# Side-chain swaps in a minibinder against a HicB family antitoxin

The target was a HicB family antitoxin from a Verrucomicrobiota toxin-antitoxin system.

Target sequence, possibly a single domain: MKPTRKQIREHARSYLKVVEWSTADGAFVGSAPPIIGQCCHGETEAQVLRQLTRIVEEWVESFLREGRPLPESTAGKSYSGKFLVRVSPEVHRKAALQAMARGESLNQFVAEAITRA

Starting minibinder: MLDKEDELMFEQLKRRNKKVFKKFPNAKFDIISENEVILKIDNVTLHVKIEDGNLYATLTVGDKTVESEVTMNEVFEITLKIAIYFDKKLKQ

In silico complex, binder last:
């Protein structure tokens, strides 16, 4: 069945779109990570966002026309604030020792480190 | 190994690059087959092909050539870098 423009736009807004200045390229570049890498460029953020929006919409349209399931959305996700991280024993030891030296829980130390990154 | 997403991305890459490089009078973007494209612009040749489910890029600049197996996103990036370079050259 042929997808409508509304269906395409509604699916496309669920994918994160990134427009950023590239010092190396001397241009704004657009991507939709992790699904679509750097794929368009321009002199202004607006020019790039227009191109990027079209690229994501064309990508969505292709999936819908082929009857293929779309990948998981990347925009607007809800986050609980809880997650599991697996690290090497050496990284674990380093973080634990630094937390103790600061009088902090390991959770407090890790949260600060992520915030500063 | 290429998957279903890569197949759709290659079709999009072909359509986009045909439009993008049309503005350069010295560029030729040829779709050789479903699985093969060649971009030629000045002293740059980019040859991209799918062979045995893998994606390969051969880039020639002047007399230097590099060939490698690549991902689909790397091909998008390579063609983007070429387009940016020649956009700047047009402005000089």

The structures were computed rather than measured, so every effect on binding described here is a prediction.

## Step 1: R16F+N73Y

R16F+N73Y ranked worse than the starting design, which remained the parent. In the binder's first helix, Arg16 had hydrogen-bonded to the backbone of target Cys39; in its second, Asn73 had done the same with target Gly37. The aromatic replacements kept neither bond: Phe16 lay against target Cys39 and Trp59, and Tyr73 against target Pro33 and Gly37. Losing these polar anchors may have mattered, but the pose also shifted, and neither swap could be blamed alone.

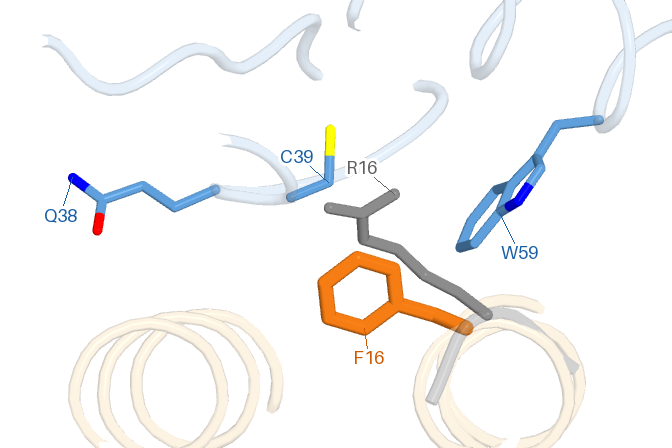
R16F near target Gln38, Cys39 and Trp59 (blue), with the old side chain gray, the new one orange and the old binder superposed on the new pose. In every panel, a dashed line is a polar contact in that particular model; the text goes by what most predictions agree on, which may be fewer bonds.

## Step 2: I84L

I84L gave a poorer predicted binder and was dropped. Ile84, on the binder's second helix, had rested against target Asp25 and His41, whereas the leucine variant could not be placed reliably. The two side chains are isomers, which suggests that shape mattered here.

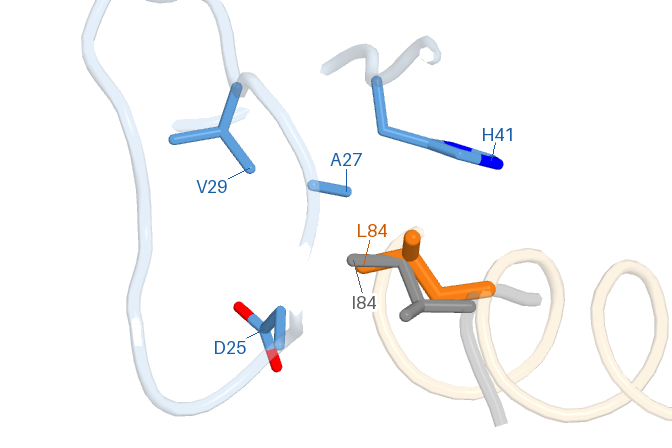
I84L beside target Asp25, Ala27, Val29 and His41.

## Step 3: L8I+Q12L

L8I+Q12L was predicted to boost binding greatly and became the parent. On the binder's first helix, Ile8 kept the leucine's contacts with target Phe63 and Glu66, though not Ser62. Binder Leu12 gave up the glutamine's hydrogen bond to the backbone of target Ile55 and settled against target Glu58 and Trp59.

Nearby, binder Met9 reached target Ile36, binder Arg15 hydrogen-bonded to target Ser62, and binder Arg16 formed a salt bridge with target Glu58. Leucine is a natural partner for a tryptophan ring, and the two helices plausibly fitted together better, but the credit belongs to the pair of swaps.

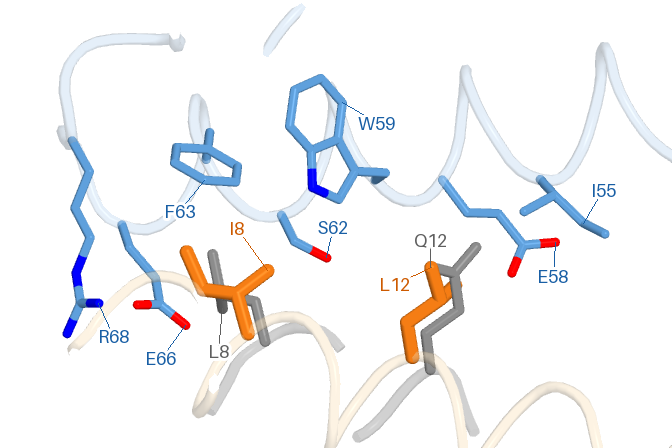
L8I+Q12L along target Ile55, Glu58, Trp59, Ser62, Phe63, Glu66 and Arg68.

## Step 4: A83R

A83R left predicted binding essentially unchanged and was not kept. Ala83, in the binder's second helix, had only grazed target His41. Arginine lay against that ring and hydrogen-bonded to the backbone of target Cys39. Losses elsewhere, including the contact between binder Phe76 and target Cys39, may have offset the gain.

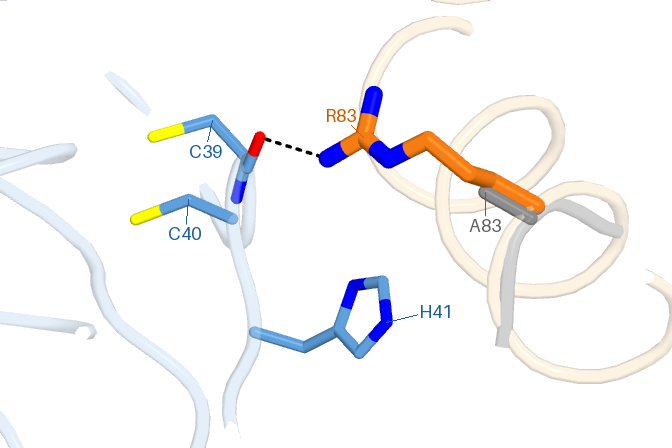
A83R next to target Cys39, Cys40 and His41.

## Step 5: I8S+K88S

I8S+K88S ranked far worse, and the parent stood. Binder Ile8 had sat against target Phe63 and Glu66, while binder Lys88 had touched target Gly26 and hydrogen-bonded to the backbone of target Asp25. Serine is probably too short for either job, but the variant had no dependable pose, and the two effects could not be separated.

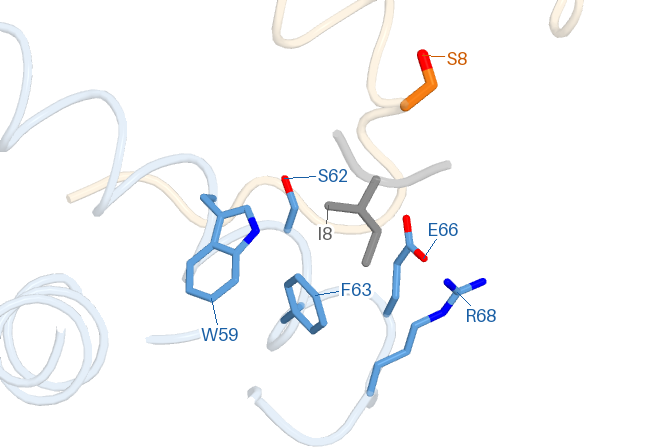
I8S, with the variant superposed on the parent's pose, near target Trp59, Ser62, Phe63, Glu66 and Arg68.

## Step 6: L80N

L80N was predicted to stabilize the complex and was carried forward. Leu80, on the binder's second helix, had lain across the target from Gln38 to His41. Asparagine stayed against target Cys39 and Cys40 while adding hydrogen bonds to Gln38, His41 and the Cys40 backbone. Its amide can both donate and accept, so it likely satisfied polar groups that leucine had merely covered.

Binder Glu77 also gained a main-chain hydrogen bond with target Gln38, and binder Asn73 bonded to the backbone of target Pro34.

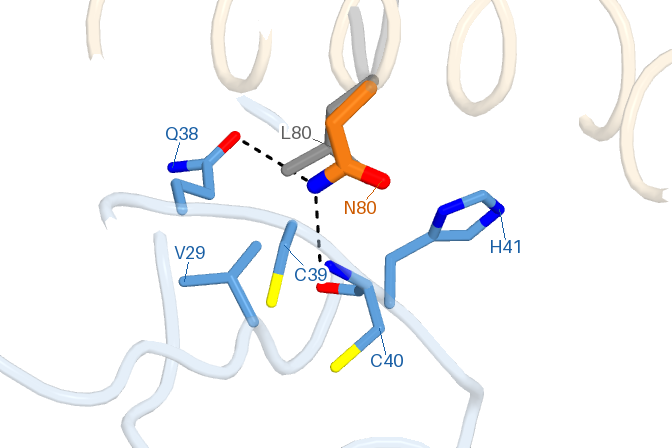
L80N among target Val29, Gln38, Cys39, Cys40 and His41.

## Step 7: I8N+N80I

I8N+N80I made a much poorer predicted binder and was discarded. It put a polar amide where binder Ile8 had met target Phe63, and removed the amide through which binder Asn80 had bonded to target Gln38, Cys40 and His41. Either mismatch could have been responsible; no trustworthy arrangement of the complex emerged.

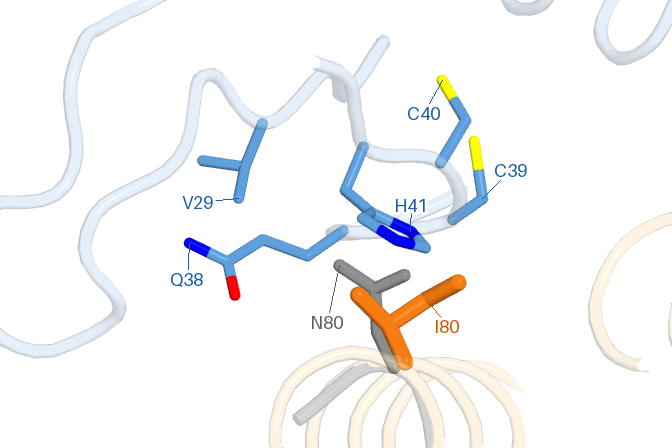
N80I with target Val29, Gln38, Cys39, Cys40 and His41.

## Step 8: M9T

With M9T the design ranked better and became the new parent. Met9, on the binder's first helix, had leaned on target Ile36; threonine instead hydrogen-bonded to target Trp59. Binder Phe76 picked up the Ile36 contact, binder Glu5 reached target Pro71, and binder Arg15 formed a salt bridge with target Glu58. A small hydroxyl side chain can pair with an indole NH, and here it apparently did so without leaving the methionine's old partner uncovered.

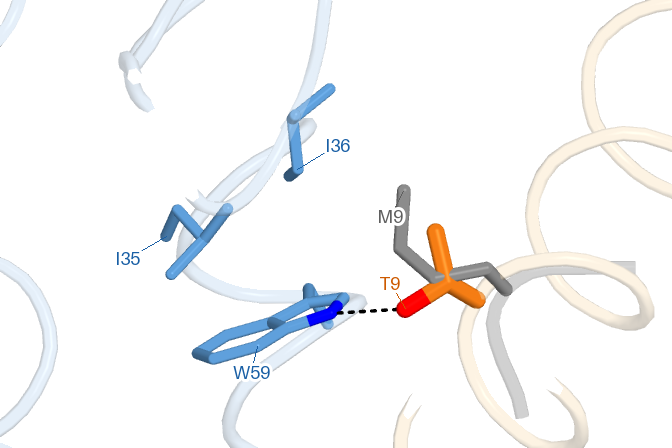
M9T beside target Ile35, Ile36 and Trp59.

## Step 9: N80V

N80V was predicted to diminish binding and was rejected. Valine touched only target Cys39 and made none of the asparagine's hydrogen bonds. The bonds that binder Asn73 and Glu77 had gained in step 6 also disappeared, suggesting that Asn80 helped seat this whole stretch of helix.

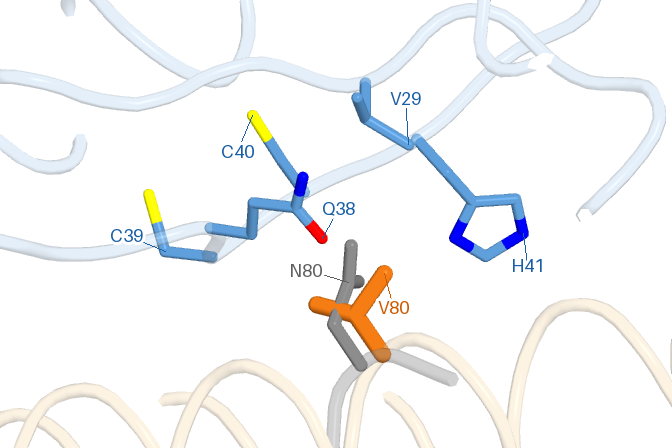
N80V facing target Val29, Gln38, Cys39, Cys40 and His41.

## Step 10: A83R

A83R, now on a parent carrying Thr9 and Asn80, again ranked about level and was left out. The arginine met target His41 and the Cys39 backbone as before. However, binder Asn80 lost its hydrogen bond to target His41, and binder Glu77 its main-chain bond to target Gln38, so the swap seems to have traded one set of contacts for another.

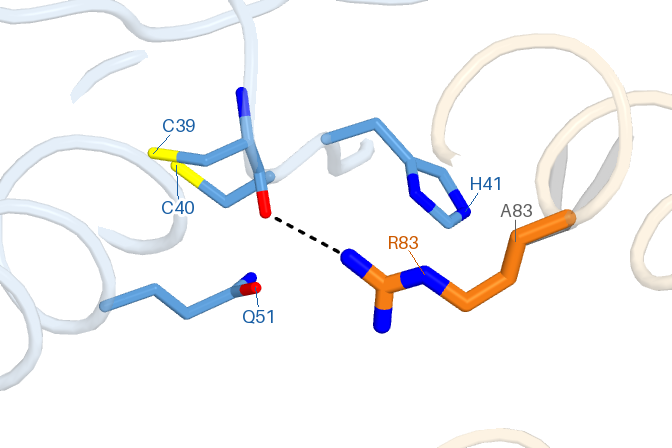
A83R near target Cys39, Cys40, His41 and Gln51.

## Step 11: A83F

A83F was predicted to destabilize the complex severely and was not adopted. Like alanine, phenylalanine only brushed target His41. On the binder's other helix, Glu5 and Ile8 gained contact with target Trp59, while Glu5 lost target Pro71 and Ile8 lost target Glu66 and Arg68. A rigid ring may be harder to accommodate than a flexible arginine, but the local contacts did not explain so large an effect.

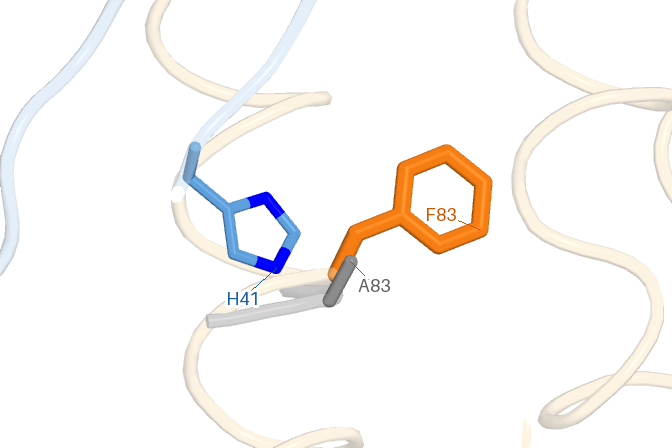
A83F beside target His41.

## Step 12: N80R+D87A

N80R+D87A ranked far worse and went no further. Binder Arg80 formed a salt bridge with target Asp25 and still hydrogen-bonded to target Gln38, but lacked the asparagine's bonds to Cys40 and His41. Farther along the helix, binder Asp87 had also bonded to target His41, whereas alanine made no lasting contact. Stripping that histidine of its polar partners is a plausible cause, although each swap's share is unknown.

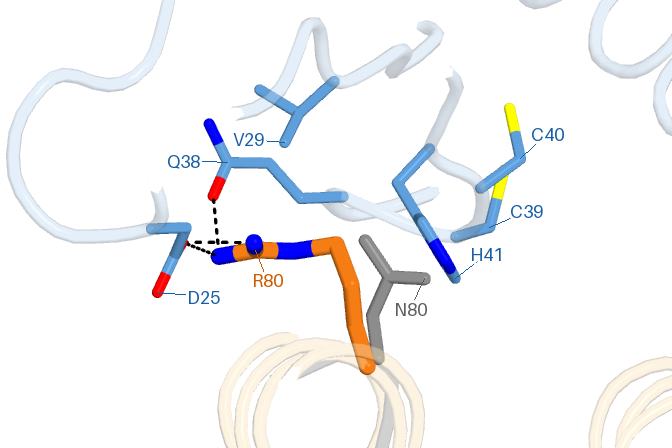
N80R among target Asp25, Val29, Gln38, Cys39, Cys40 and His41.

## Step 13: N73E

A poorer predicted binder resulted from N73E, so Asn73 stayed. Its amide had hydrogen-bonded to the target backbone at Pro34 and Gly37; glutamate touched both residues but bonded to neither. This loop probably offers carbonyl oxygens, which need a donor that a carboxylate cannot supply.

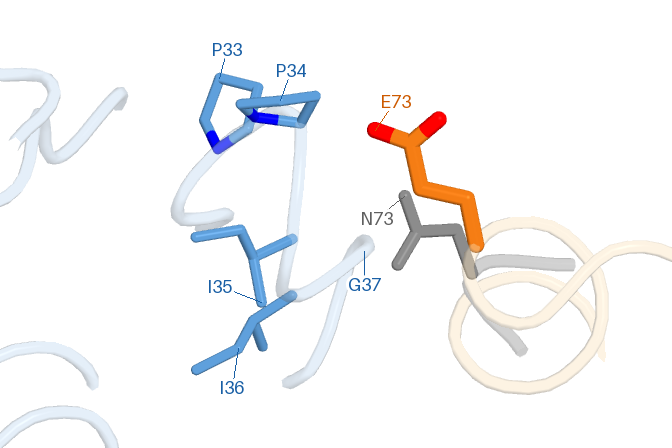
N73E against the target stretch from Pro33 to Gly37.

## Step 14: N80M

N80M ranked worse than the parent and was set aside. Methionine spread over target Val29, Gln38, Cys39 and Cys40 without the asparagine's hydrogen bonds. Leucine, valine and methionine had now each trailed asparagine in a direct comparison, which argues that polar pairing counted for more here than hydrophobic coverage.

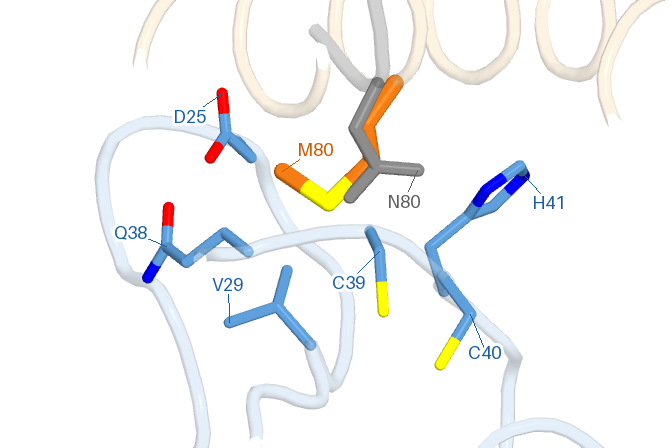
N80M near target Asp25, Val29, Gln38, Cys39, Cys40 and His41.

## Step 15: H47K

H47K made no appreciable difference to predicted binding, and the parent was retained. The position lies on the binder's third strand, where neither histidine nor lysine engaged the target consistently.

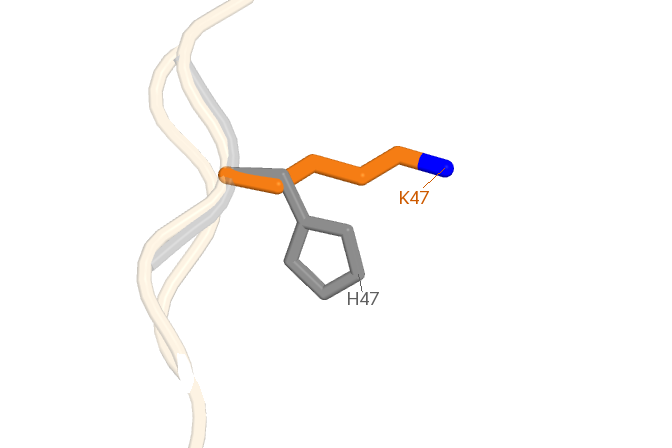
H47K on the binder, with no target residue near enough to draw.

## Step 16: K91Y

K91Y ranked on a par with the parent and was not taken up. Lys91, near the binder's C terminus, had formed a salt bridge with target Glu43, while tyrosine found no stable partner. That bridge apparently contributed little, as is common for charge pairs at the rim of an interface.

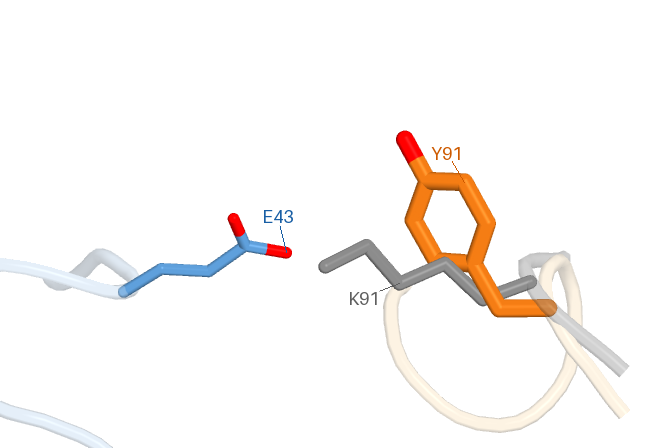
K91Y with target Glu43.

## Step 17: T9I

T9I was predicted to diminish binding, so the binder kept Thr9. Isoleucine only skimmed target Ile35 and Trp59, and the hydrogen bond to Trp59 was gone, as was the contact between binder Glu5 and target Pro71. Since both side chains are beta-branched, threonine's advantage likely came from its hydroxyl, perhaps helped by its smaller size.

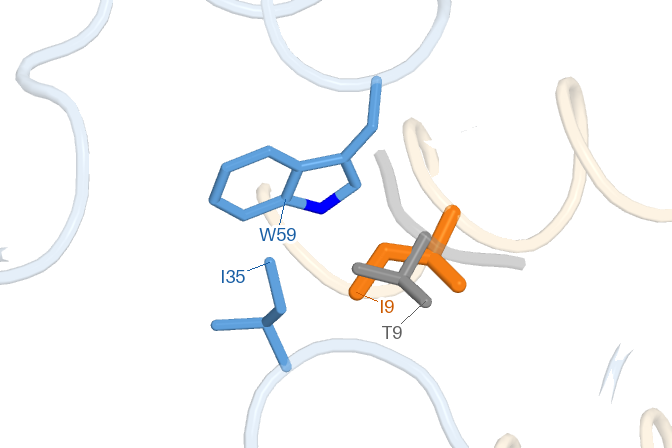
T9I next to target Ile35 and Trp59.

## Step 18: K81H

K81H yielded a far poorer predicted binder and was dropped. Lys81, on the binder's second helix, had formed a salt bridge with target Asp25. Histidine hydrogen-bonded to target Asp25 and Gln38 instead, and the bridge between binder Arg15 and target Glu58 was lost too. A shorter, mostly neutral side chain probably could not replace the lysine's reach and charge.

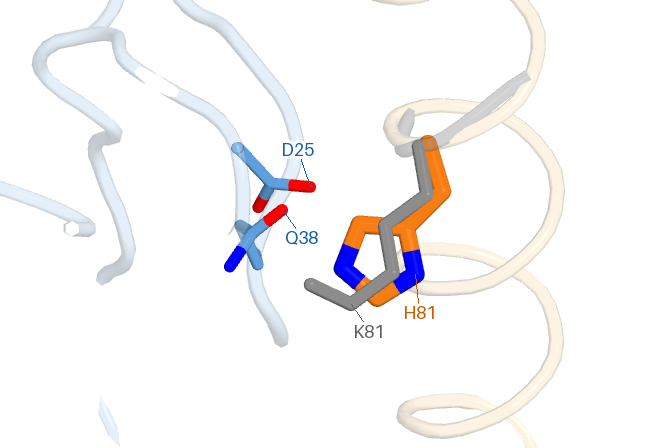
K81H beside target Asp25 and Gln38.

## The resulting design

The best design was the parent established in step 8, carrying L8I+M9T+Q12L+L80N. It ranked far better than the start, and its interface was modeled with confidence.

Final sequence: MLDKEDEITFELLKRRNKKVFKKFPNAKFDIISENEVILKIDNVTLHVKIEDGNLYATLTVGDKTVESEVTMNEVFEITNKIAIYFDKKLKQ

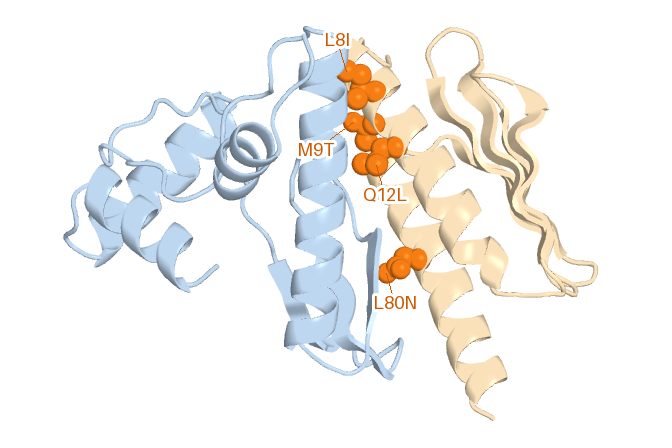
The whole final complex, with the target pale blue, the binder pale orange and the side chains changed by L8I+M9T+Q12L+L80N as orange spheres.

## What this target wants from a binder

On the binder's first helix, the predictions favored hydrophobic Ile8 and Leu12, introduced together, against target Phe63 and Trp59, with a small hydroxyl side chain at position 9 bonding to that tryptophan. Binder Arg15 and Arg16 bordered this patch by pairing with target Glu58.

On the second helix, they favored amides at positions 73 and 80: Asn73 for the target backbone at Pro34 and Gly37, and Asn80 for target Gln38, Cys40 and His41. They also preferred a positive Lys81 opposite target Asp25, and isoleucine over leucine at binder position 84. Binder Asp87 and Lys88 supplied further hydrogen bonds, though neither was changed alone. Binder positions 47 and 91 tolerated the swaps tried, and 83 accepted alanine or arginine.

The predictions argued against nonpolar side chains at binder positions 9 and 80, glutamate at 73, histidine at 81 and phenylalanine at 83. On the weaker evidence of paired swaps, they also disfavored polar residues at 8 and aromatics at 16 and 73.